How does a small protein grip a surface where aromatic rings and aliphatic side chains lie among hydroxyls, exposed backbone and a charged lysine? It has to cover the greasy parts while leaving the polar groups with partners or with water. That is the problem posed by this site on the cysteine protease YraA, and our candidate is a 73-residue minibinder.

Here is the target: MSKKVIVPLAEGFEEIEALSIVDILRRAGIEVVMAGLESLHVKGAHGVTVVADALLKELDGNRFDMIALPGGLPGATNLAADQNVQALLKAFDAKGKAIAAICAAPYALKTAGVLKNTYTCYPGFQAKIGAEGYTANAKVIKEGNVTTSQGPSTAMLFALSLVEELCSKNVADALAKDLLIVS

Here is the starting binder: GNEPVPLFSPEQLEEFFEIDLKMVLAKVEKEAKEGKLGKTLEEGKEEAVKKFLEDDEKFLKALAEHQEERAKQ

Every structure and verdict here comes from computed predictions of the interface, with no affinity measured.

At the outset, the binder's loop residues Leu7 and Phe8 lie against target Tyr122. Its first helix runs past target Leu73, Thr77 and Tyr107, while its second covers the target from Tyr122 to Lys128. Each round mutates the incumbent, the best design so far.

We begin with E15Q/M23K, which ranks worse than the start. On the binder's first helix, Gln15 touches target Pro74 just as glutamate does. Lys23 leaves methionine's place against target Ala80 and Ala81 to hydrogen-bond with Tyr107 and Thr111. Those bonds may not repay the lost nonpolar contact, though the mutations are not tested separately.

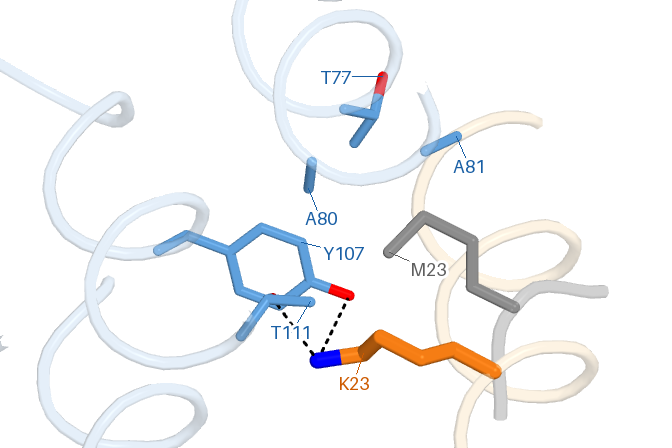
M23K is shown near target Ala80, Ala81, Tyr107 and Thr111, with the old side chain gray, the new one orange and target residues blue. Each close-up shows one of several predicted models, with close polar atoms joined by dashes; only those that persist from model to model count as bonds in the text.

F8Y/L63F comes out far behind in the prediction. In the incumbent, Phe8 nestles against target Leu73, Tyr122 and Phe125, and binder Leu63 also meets Tyr122. An added hydroxyl and a bulkier side chain might crowd this shared patch, but the mutant cannot be placed reliably, so that remains a guess.

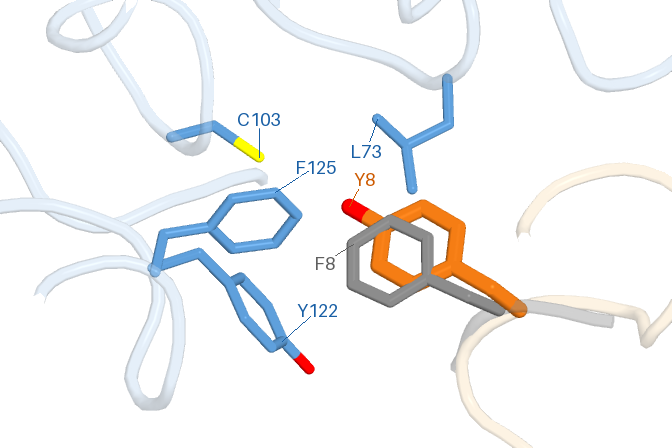
F8Y is shown with target Leu73, Cys103, Tyr122 and Phe125.

Next, Q12F/H66T underperforms in silico. Binder Phe12 covers target Ala45, Leu73 and Pro74 but cannot make glutamine's hydrogen bond to the Ala45 backbone. On the second helix, Thr66 keeps target Pro123 and lets go of Tyr122. Either loss could matter.

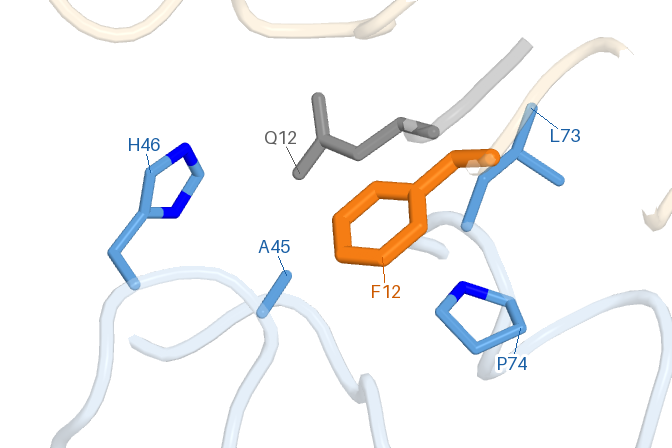
Q12F appears beside target Ala45, His46, Leu73 and Pro74.

F16M ranks better and becomes the incumbent. From the first helix, methionine touches the same target residues as phenylalanine: Leu73, Thr77, Phe125 and Lys128. Meanwhile, binder Asp56 loses its salt bridge to that lysine. The contacts do not explain the gain, although a flexible, unbranched chain may fit this space more comfortably than a rigid ring.

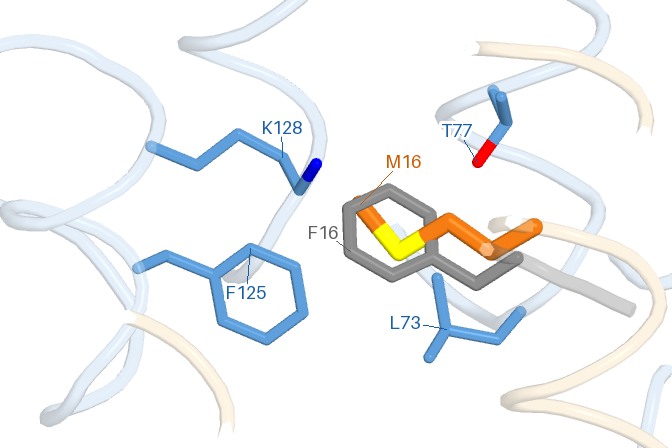
F16M sits among target Leu73, Thr77, Phe125 and Lys128.

With Met16 carried forward, L63A is predicted to weaken binding. Leucine on the second helix rests against target Tyr122 and Phe125, whereas alanine only grazes Gly124. Binder His66 also parts from Tyr122. A methyl group is probably too short to cover these rings.

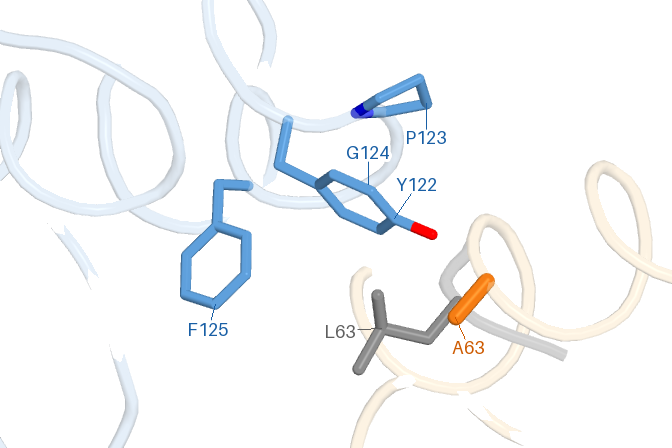
L63A faces target Tyr122, Pro123, Gly124 and Phe125.

I19L/A62N comes out behind in the prediction. Binder Leu19 keeps target Thr77 and adds Pro74, while binder Asn62 stays on target Gly124. However, binder Met16 loses Thr77, and Gln12 loses a hydrogen bond that the incumbent makes to the backbone of target Leu73. The added contact may come at its neighbors' expense.

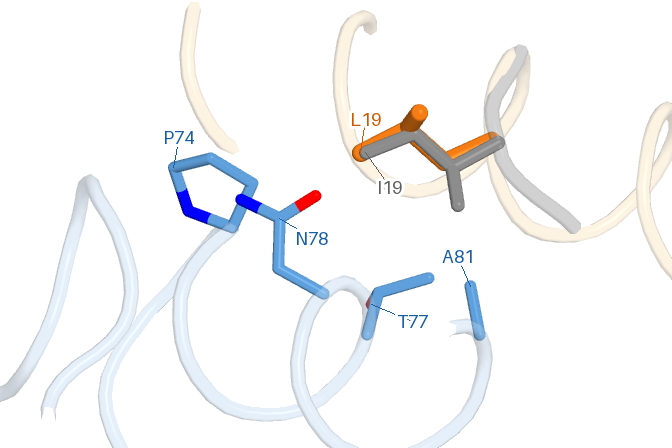
I19L is shown with target Pro74, Thr77, Asn78 and Ala81.

F59S ranks far worse. The phenylalanine on the second helix spans target Gly124, Phe125 and Lys128, and serine replaces all that with a hydrogen bond to the Lys128 backbone. Water can supply such a bond too, so it is probably poor compensation for a buried ring.

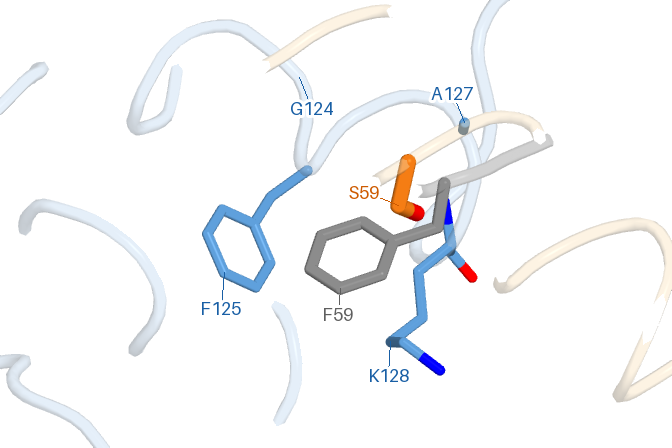
F59S appears with target Gly124, Phe125, Ala127 and Lys128.

In the next round, D20L underperforms in silico. Asp20, on the binder's first helix, hydrogen-bonds to target Tyr107 and forms a salt bridge with Lys128. Leucine touches both and reaches Thr77, but offers neither a charge nor an acceptor. Since the two side chains are similarly shaped, the carboxylate's chemistry seems to be what counts.

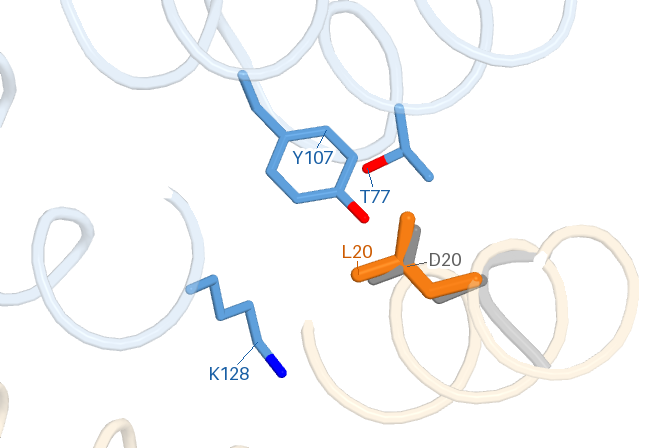
D20L is shown against target Thr77, Tyr107 and Lys128.

With F8W/L13F, the design ranks worse. Binder Trp8 retains target Leu73, Tyr122 and Phe125, and position 13 only brushes Leu73 before and after. Elsewhere, binder Gln12 loses its bond to target Ala45, Met16 loses target Phe125, and Phe59 loses target Gly124. Extra bulk may be nudging the binder out of position.

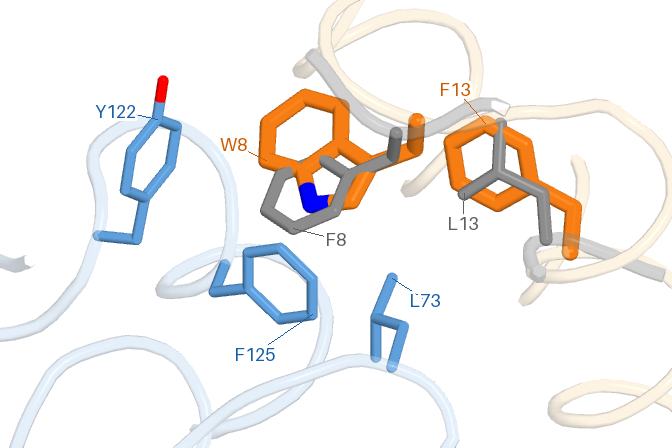
F8W/L13F appears with target Leu73, Tyr122 and Phe125.

M23F/K58W is predicted to weaken binding greatly. Binder Met23 lies across target Ala80, Ala81 and Tyr107, but phenylalanine meets only Thr111, and binder Gln12 loses its bond to target Ala45. Binder position 58 hardly reaches target Ala127 in either form. Suspicion falls on position 23, without clearing the tryptophan.

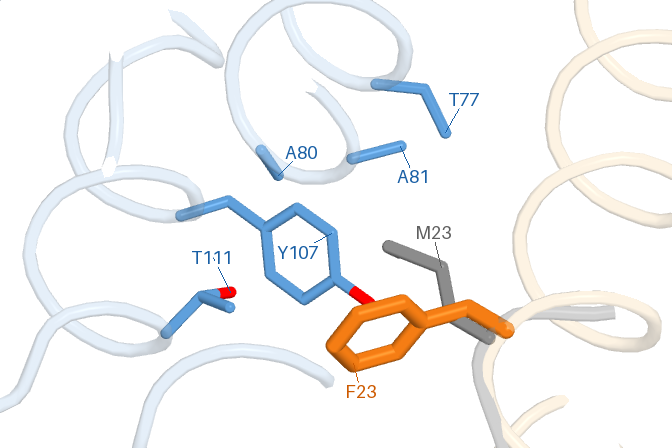
M23F is shown near target Ala80, Ala81, Tyr107 and Thr111.

Q12I falls far behind in the prediction. The incumbent's glutamine hydrogen-bonds to the target backbone at Ala45 and Leu73, while isoleucine merely leans on Leu73 and Pro74. Binder Leu63 and His66 also lose interactions with target Tyr122. As with Phe12 earlier, a nonpolar side chain appears unable to replace an amide that helps position the binder.

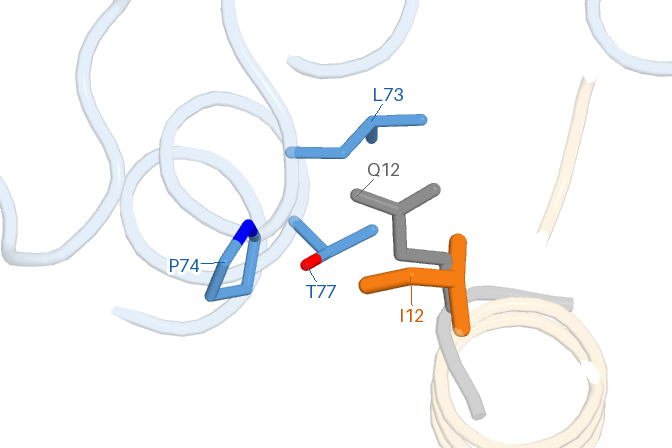
Q12I is shown with target Leu73, Pro74 and Thr77, with the old binder laid onto the new pose.

E15Q/I19Y ranks far worse. Binder Gln15 stays on target Pro74, while Tyr19 extends beyond target Thr77 to Ala80, Ala81 and Tyr107. Binder Met23 loses both alanines, and Gln12 its bond to target Ala45. Plausibly, the tyrosine competes for surface that methionine already covers.

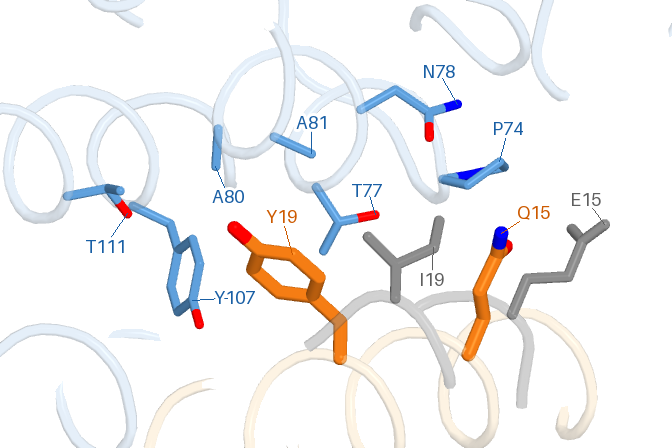
E15Q/I19Y appears with target Pro74, Thr77, Ala80, Ala81 and Tyr107.

D20I/L63F underperforms by a wide margin in silico. Binder Ile20 touches target Thr77, Tyr107 and Lys128 without aspartate's hydrogen bond or salt bridge. Binder Phe63 keeps target Tyr122 but loses Phe125. The polar losses echo D20L, though both mutations may contribute.

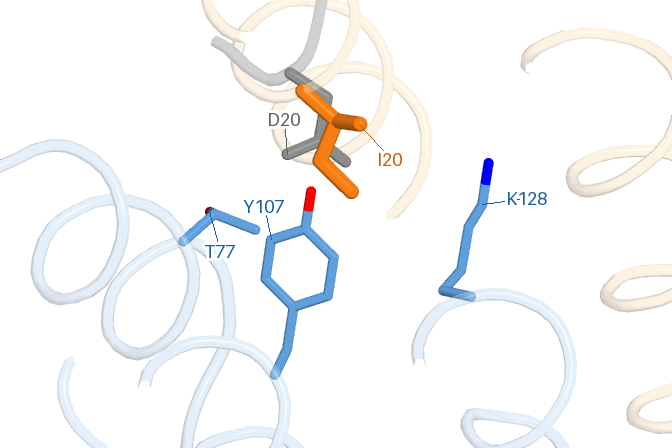
D20I faces target Thr77, Tyr107 and Lys128.

For D20T/A62F, predicted binding is much weaker. Binder Thr20 still touches target Tyr107, but its hydroxyl reproduces neither of aspartate's polar interactions. Binder Phe62 reaches past target Gly124 to Gln126 and Ala127, while binder Leu63 slips off target Tyr122. The new surface apparently cannot make up for these losses.

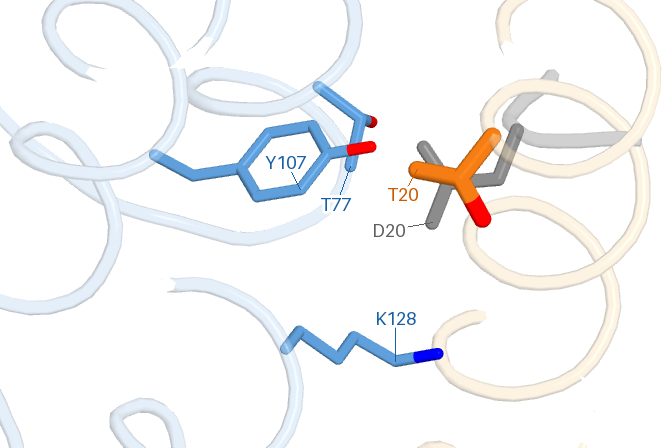
D20T is shown beside target Thr77, Tyr107 and Lys128.

M16I/L63R ranks far worse. In the incumbent, Met16 and Leu63 approach target Phe125 from different helices. Isoleucine branches close to the backbone, and arginine brings charge to a largely nonpolar patch. Either might disrupt the fit, but the modelled complex is too uncertain to say.

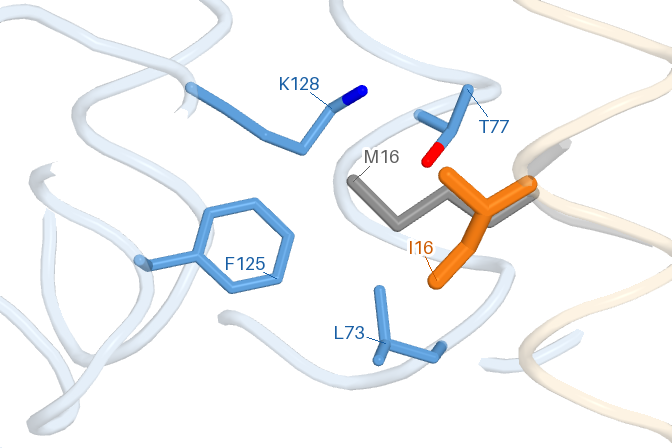
M16I appears with target Leu73, Thr77, Phe125 and Lys128.

L7F/E15Q outperforms the incumbent in silico and replaces it. In the binder's loop, Phe7 keeps leucine's contact with target Tyr122 and adds Pro152, and aromatic rings often stack well on proline. Binder Gln15 remains against target Pro74. The ring is a tempting explanation, but neither mutation is tested alone, so the credit stays with the pair.

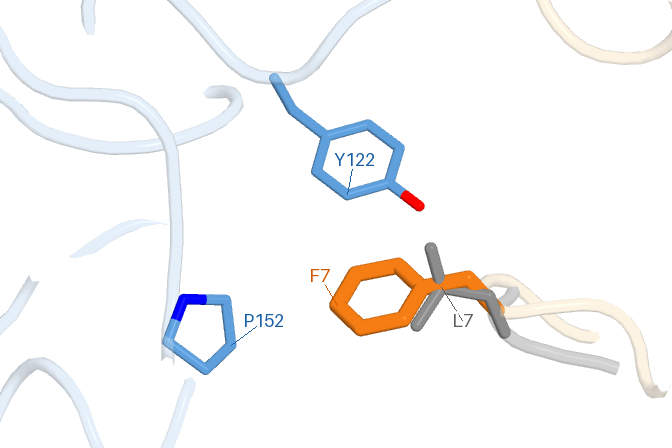
L7F is shown with target Tyr122 and Pro152.

The best design overall therefore carries L7F/E15Q/F16M. It ranks far better than the start, and its interface is predicted with confidence.

Here is its sequence: GNEPVPFFSPEQLEQMFEIDLKMVLAKVEKEAKEGKLGKTLEEGKEEAVKKFLEDDEKFLKALAEHQEERAKQ

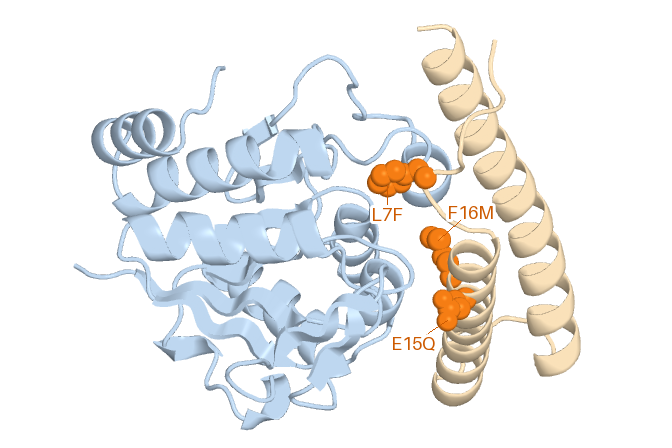
The whole final complex shows the target in pale blue and the binder in pale orange, with side chains that differ from the start as orange spheres.

So what does this target want? The predictions favor closely fitted nonpolar side chains around target Leu73, Tyr122 and Phe125, supplied by binder Phe8, Met16, Phe59 and Leu63. Single mutations support methionine over phenylalanine at 16, and argue against shrinking 59 or 63. Binder Phe7, reaching target Pro152, is favored together with Gln15. Binder Ile19 and Met23 suit the target surface from Thr77 to Ala81, although that evidence, like that for Phe8, comes from paired mutations.

The predictions also favor keeping the binder's polar anchors: Gln12 for the target backbone at Ala45, and Asp20 for target Tyr107 and Lys128. Other polar links look dispensable, since the best design lacks both the Asp56 salt bridge and the His66 hydrogen bond of the starting binder. What they disfavor is trading the anchors for grease, swapping a buried ring for a small polar group, or adding bulk where a neighbor already covers the target.